# Side-chain swaps in a nanobody against KhpA

The target is the RNA-binding protein KhpA from Helicobacter.

Target sequence: MVEKFLETYVKKIVAFPEQVSIQSKQEDGVRLLDVFVALDDMGRVIGKDGRMIVSLKTFVSGCKAKDGMTYKITVHPCQP

Starting nanobody, numbered sequentially along the chain: QVQLVESGGGLVQAGGSLRLSCAASGRTSGILDMGWFRQAPGKEREFVAVVEWRSGGTDYAHSVKGRFTISRDNAKNTVYLQMNSLKPEDTAVYYCAVLIAESITTYFLYWGQGTQVTVSS

This is the structural model for those sequences.
Amino acid sequence: MVEKFLETYVKKIVAFPEQVSIQSKQEDGVRLLDVFVALDDMGRVIGKDGRMIVSLKTFVSGCKAKDGMTYKITVHPCQP
Amino acid sequence: QVQLVESGGGLVQAGGSLRLSCAASGRTSGILDMGWFRQAPGKEREFVAVVEWRSGGTDYAHSVKGRFTISRDNAKNTVYLQMNSLKPEDTAVYYCAVLIAESITTYFLYWGQGTQVTVSS
């Protein structure tokens, strides 16, 4: 699954990999990926110089999805 | 919303050259990377080349290094793929892709519709 691929890479870049999860759904031809990381990891992963961009580049490079769909990827702190 | 329009595909003999173009339009203010992927019949889509939009840094799949060159024109939001020394193995539909940051937490990956490249022996 494409979301499992992204989850694996995000876990490699955070301090609390046990708290990483991805929820996915599809709406109107868009694949929505909600990436949850520990609150303390948020500053490490977001932003222009954040490690999430590296994970997304690896995700894109290694993507084996044949669907050609638009992805919307949003990073959140873990839900209570 | 971003639209990607590819052009430049076609039929070429082995050893020949083609140049692909991909123009991004719409909400393009956060482009991080633009690049090319390809898919041959019966195979998975594979990475070909990427350019980092701000730095101009590039990377290539091993199978195309030395033969393909990616470049960009930031003013036109356009990426190019110069393909030289083409082989029948390069036959595929070539897709443009763009990775965009909409905000510090939200990112989009968009794909073009593809352009066919056919390399005859």

All structures and outcomes here are computed predictions, not laboratory measurements.

## Trial 1

What does L32S+D33Y do in the nanobody's CDR1?

The modelled interface deteriorates. L32 rests against target I53, whereas the small, polar serine finds no lasting partner. D33 has no steady contact here, and its tyrosine replacement only grazes target G50 and L56. Binder R54 gains a salt bridge to target D49, but binder E44, L99 and W111 lose interactions. Neither swap can be blamed alone.

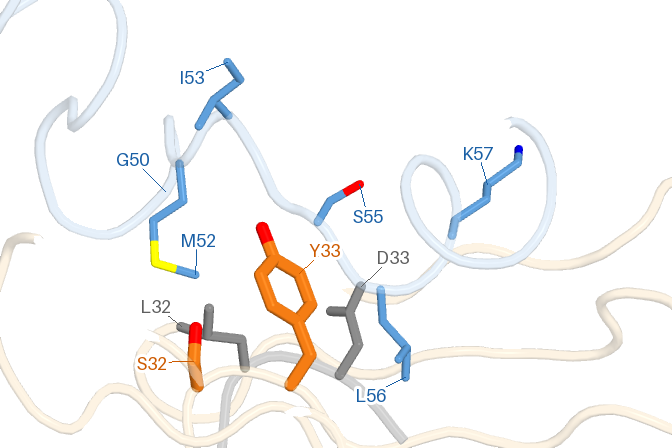
L32S+D33Y near target G50, I53 and L56, with old side chains gray, new ones orange and target residues blue. Each close-up shows one of several predicted models, with close polar atoms joined by dashes; a bond that most other predictions lack is treated as absent in the text.

## Trial 2

How does L109G+Y110F fare in CDR3?

This pair makes the modelled interface deteriorate. Glycine keeps the backbone hydrogen bond to target Y71 but gives up leucine's packing against target V60 and Y71. F110 meets target T70 as tyrosine does, so the missing hydrophobic side chain at 109 is the likelier cause.

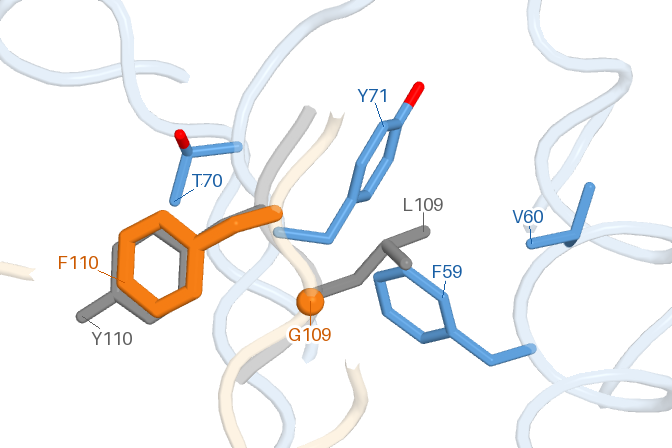
L109G+Y110F beside target V60, T70 and Y71.

## Trial 3

What follows from the single CDR3 swap T106N?

The modelled interface deteriorates sharply. T106 lies against target K72, and with asparagine the nanobody cannot be placed reliably. Its neighbours T105 and Y107 form backbone hydrogen bonds with a target strand, so β-branched threonine may help hold the extended shape that this pairing needs.

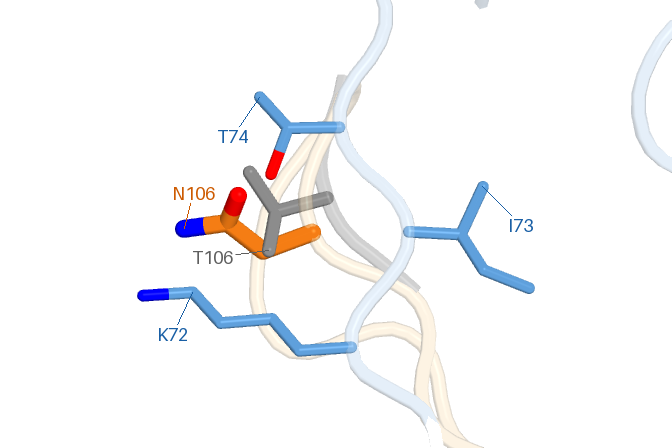
T106N laid onto the parent's pose, near target K72, I73 and T74.

## Trial 4

What happens when CDR3 takes T106Y+F108V?

There is a large deterioration in the modelled interface. Both original residues touch target K72, and the variant has no dependable binding pose. Extra bulk at 106 or a shorter reach at 108 could spoil the fit around that lysine, but the effects cannot be separated.

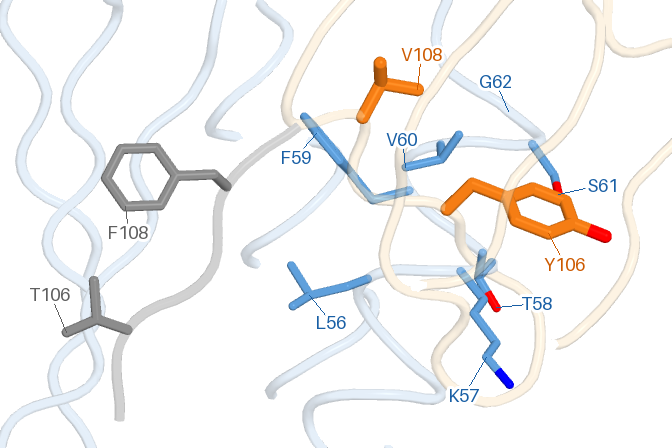
T106Y+F108V superimposed on the parent's pose, with target residues L56 through G62.

## Trial 5

How does the design respond to Y107P+L109G in CDR3?

Its modelled interface deteriorates severely, leaving the nanobody's placement uncertain. In the parent sequence, Y107 touches target M52 and pairs with the backbone of target I73, while L109 contacts target V60 and Y71. Both large side chains go, and proline also lacks the backbone NH used in strand pairing, so packing and hydrogen bonding probably both suffer.

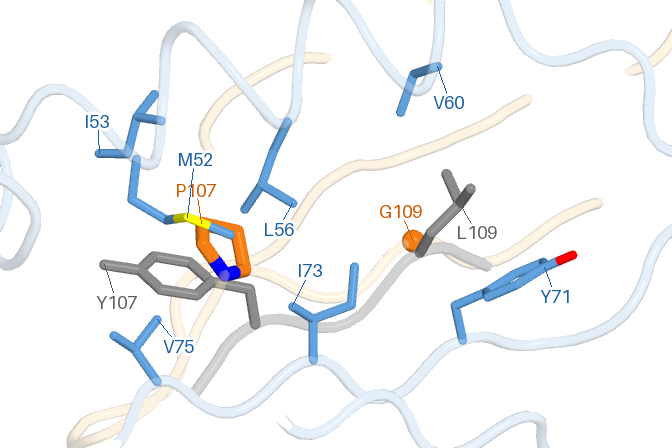
Y107P+L109G overlaid on the parent's pose, near target M52, V60, Y71 and I73.

## Trial 6

What is the effect of L109P alone?

The modelled interface deteriorates greatly, and no trustworthy pose emerges. Leucine offers a side chain to target V60 and Y71 and a backbone hydrogen bond to Y71. Proline's ring constrains the backbone and removes its NH, which probably disrupts this stretch of CDR3.

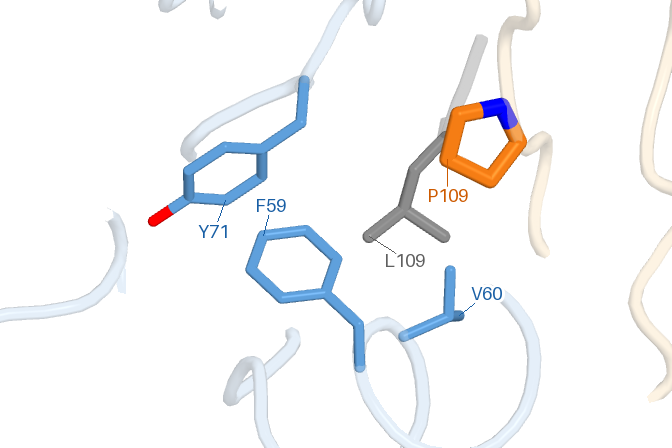
L109P with target F59, V60 and Y71.

## Trial 7

Where does Y107K leave the design?

It leaves the modelled interface much deteriorated, with no reliable docking arrangement. Lysine could in principle keep the backbone bond to target I73, which points to the side chain as the problem. A flexible, charged group is probably a poor substitute for an aromatic ring against target M52.

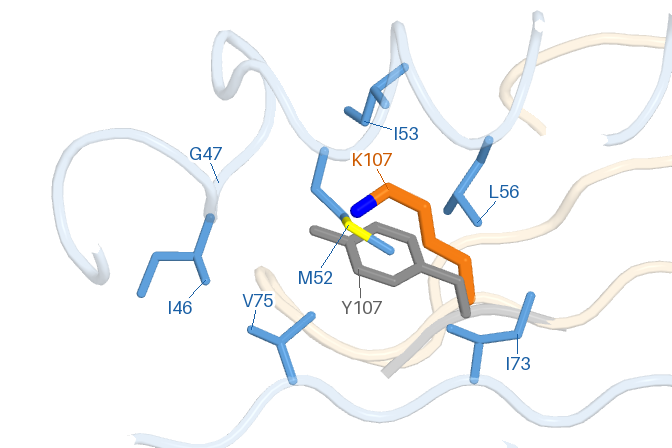
Y107K placed on the parent's pose, among target I46, M52, I53 and I73.

## Trial 8

What does L109M do?

The modelled interface improves, and L109M enters the parent sequence. Methionine preserves the packing and backbone bond with target Y71 while exchanging target V60 for F59. Its flexible, unbranched chain may settle more easily between the target's helix and strand. The gain comes although framework E44 loses touch with target K66.

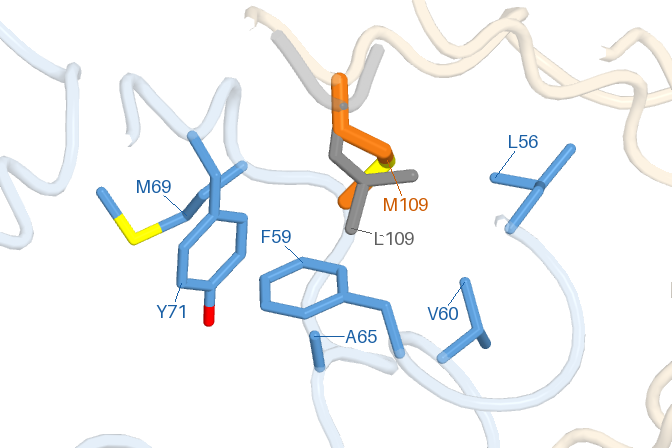
L109M among target L56, F59, V60 and Y71.

## Trial 9

How does E52D+M109I, spanning CDR2 and CDR3, compare with the parent sequence?

The modelled interface deteriorates. Binder D52 and D33 gain salt bridges to target K57, and I109 adds target V60 and I73 to methionine's partners. However, binder D33 and F37 lose their hold on target L56. That loss may outweigh the additions, so new contacts need not mean a better fit.

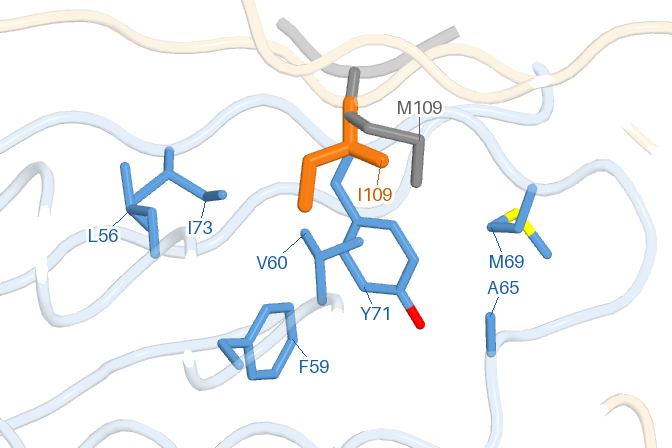
M109I with target L56, F59, V60, Y71 and I73.

## Trial 10

What comes of D59Y+Y107V, in CDR2 and CDR3?

A steep deterioration of the modelled interface follows. Y59 still touches target K57 but cannot replace aspartate's salt bridge to it. V107 keeps the backbone bond to target I73 and lies against target V54 and I73, whereas this parent's tyrosine meets I53. The lost charge, the lost ring or both could be responsible.

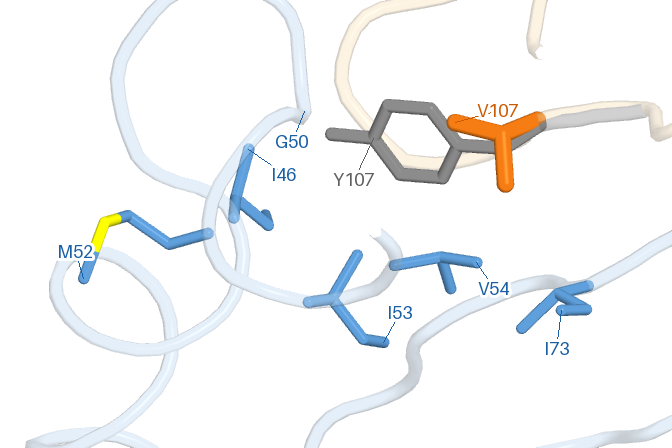
Y107V near target I53, V54 and I73.

## Trial 11

What does F108M+Y110E change in CDR3?

It causes the modelled interface to deteriorate. M108 retains the contact with target K72, and E110 stays against target T70 while adding a hydrogen bond to it. The contacts do not explain the decline.

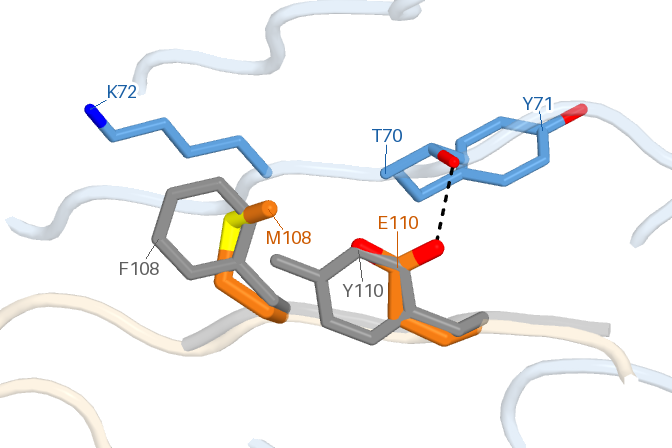
F108M+Y110E along target T70, Y71 and K72.

## Trial 12

How does the CDR3 pair L99F+F108L fare?

The modelled interface improves, and both swaps join M109 in the parent sequence. Where L99 reaches only target L56, phenylalanine also reaches S55 and I73, plausibly filling space between helix and strand. L108 keeps the contact with target K72.

Elsewhere, binder L32 meets target R51, binder D33 forms a salt bridge with that arginine, and binder Y107 hydrogen-bonds to the backbone of target G50. Binder I104 leaves target I46. The broader reach of F99 is an appealing explanation, but neither swap is tested alone.

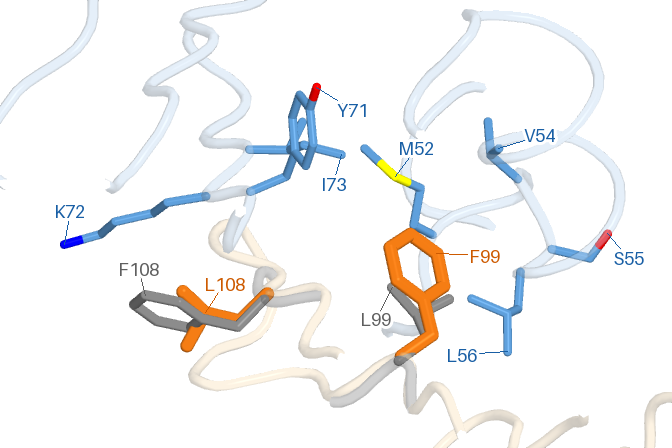
L99F+F108L beside target S55, L56, K72 and I73.

## Trial 13

What is the result of L108D+Y110F?

The modelled interface deteriorates heavily, and the pose becomes unreliable. In the parent sequence, L108 leans on target K72 and Y110 on target T70. Aspartate might seem a natural partner for lysine, but position 108 probably covers the lysine's hydrocarbon stem, a job that suits a short, charged group poorly. Y110F may also contribute.

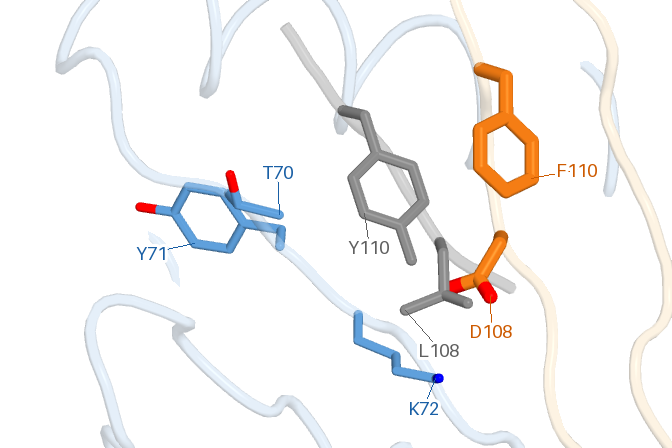
L108D+Y110F next to target T70, Y71 and K72.

## Trial 14

What happens with D33F in CDR1?

The modelled interface deteriorates by a wide margin. In this parent sequence, D33 makes a salt bridge to target R51 and both touches target L56 and hydrogen-bonds to its backbone. Phenylalanine spreads over target L56, K57 and V60 but supplies neither polar interaction, and binder L32 and F37 lose contact with target R51 and L56, respectively. Added hydrophobic surface apparently cannot make up for that network.

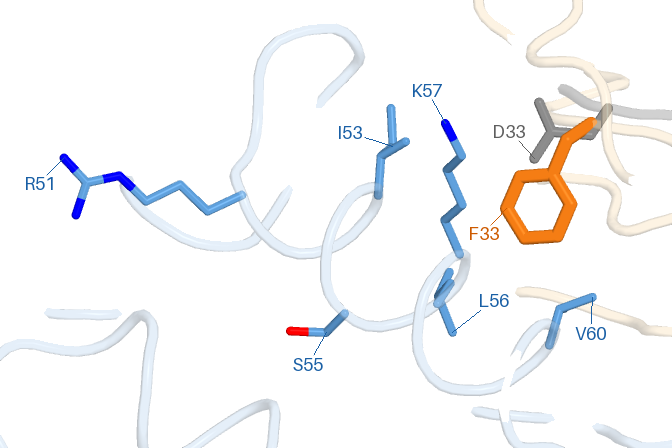
D33F among target R51, L56, K57 and V60.

## Trial 15

How does D33A+Y107F, in CDR1 and CDR3, affect the design?

The modelled interface deteriorates strongly. Alanine loses the salt bridge to target R51 and the hydrogen bond to target L56, which it now only brushes. F107 keeps its contact with target M52 and its backbone pairing with I73, but lacks tyrosine's hydrogen bonds to the target backbone at G50 and M52. Both swaps remove polar links to the same region, and either could account for the drop.

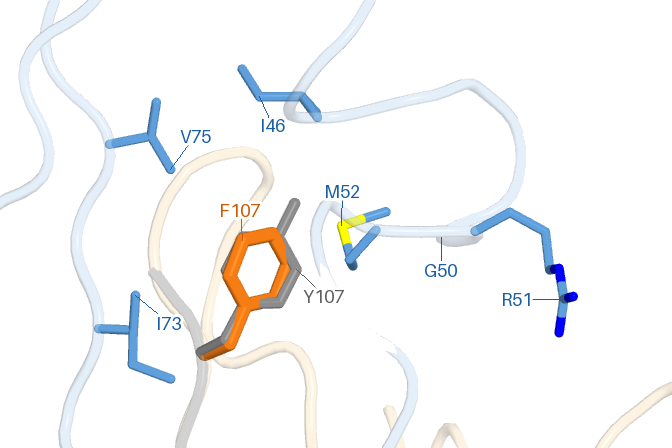
Y107F near target G50, R51, M52 and I73.

## Trial 16

What does V50L+R54T do in CDR2?

It brings a major deterioration of the modelled interface. Threonine gives up arginine's salt bridge to target D49, and the longer L50 meets target K57 instead of L56. The nanobody shifts, and its D33 loses the polar bonds to target R51 and L56. Crowding at 50 or the missing charge at 54 may drive the movement.

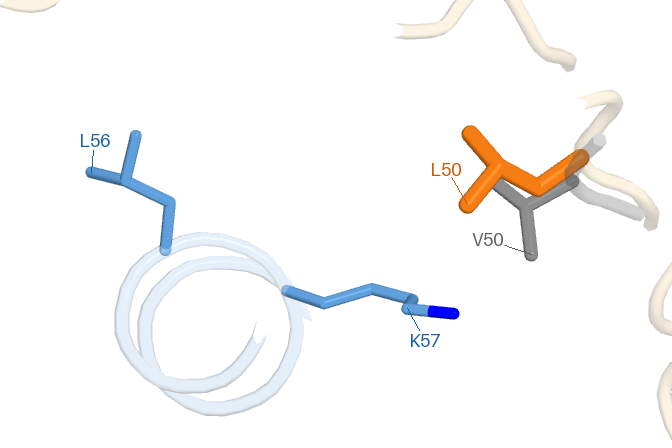
V50L beside target L56 and K57.

## Trial 17

What follows from L108W+M109L in CDR3?

The modelled interface improves, and both swaps are kept. Tryptophan spans target T70 and K72, where leucine reaches only K72. L109 retains the contacts with target F59 and Y71, including the backbone bond, but drops methionine's contact with target L56. Framework W111 gains a hydrogen bond to the backbone of target M69. Since methionine outperforms leucine in trial 8, the broad tryptophan ring is the likelier source of the gain, though it is not tested alone.

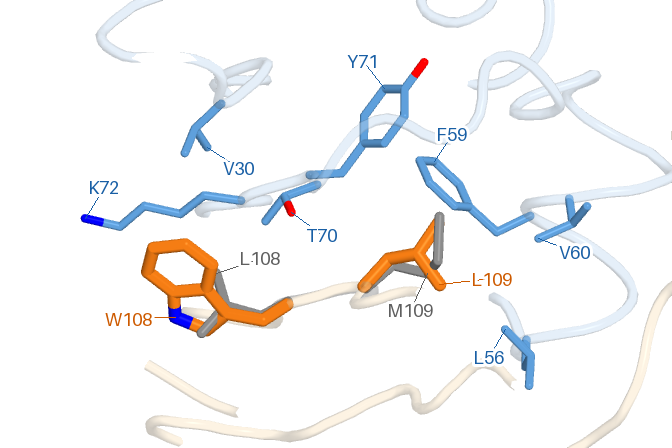
L108W+M109L with target F59, T70, Y71 and K72.

## What the predictions favor against KhpA

The best design overall comes from trial 17: QVQLVESGGGLVQAGGSLRLSCAASGRTSGILDMGWFRQAPGKEREFVAVVEWRSGGTDYAHSVKGRFTISRDNAKNTVYLQMNSLKPEDTAVYYCAVFIAESITTYWLYWGQGTQVTVSS

It differs from the start by L99F+F108W, with position 109 back at leucine. Its modelled interface is greatly improved and is predicted with confidence.

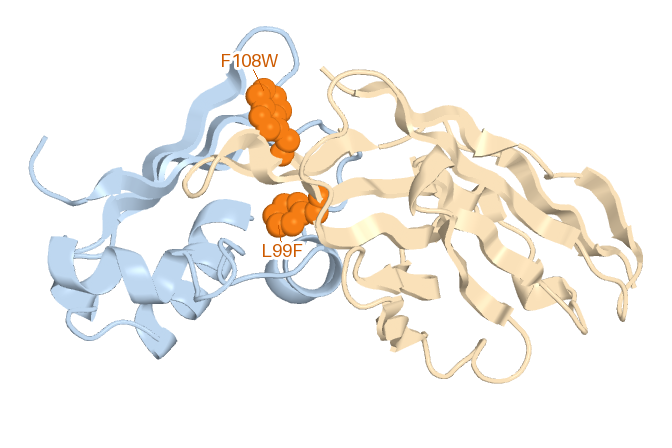
The whole final complex, with the target pale blue, the binder pale orange and the L99F and F108W side chains as orange spheres.

The predictions favor a CDR3 that runs alongside the target strand, with binder residues 105, 107 and 109 bonded to the backbones of target V75, I73 and Y71. Within that stretch, they prefer threonine at 106 and tyrosine at 107, whose ring and hydroxyl suit the target loop from G50 to M52. Position 109 calls for leucine or methionine against target F59 and Y71. The best combination also has phenylalanine at 99 reaching target L56 and I73, tryptophan at 108 across target T70 and K72, and tyrosine retained at 110.

Around this core, the predictions favor keeping the binder's charged partners: D33 for target R51 above all and, less certainly, D59 for target K57 and arginine at 54. Binder F37, V50 and W111 add hydrophobic cover around target L56 and V60. The clearest things to avoid are asparagine at 106, lysine at 107, proline at 109 and phenylalanine at 33. Paired swaps also argue against glycine at 109, aspartate at 108 and removing the hydroxyl of Y107.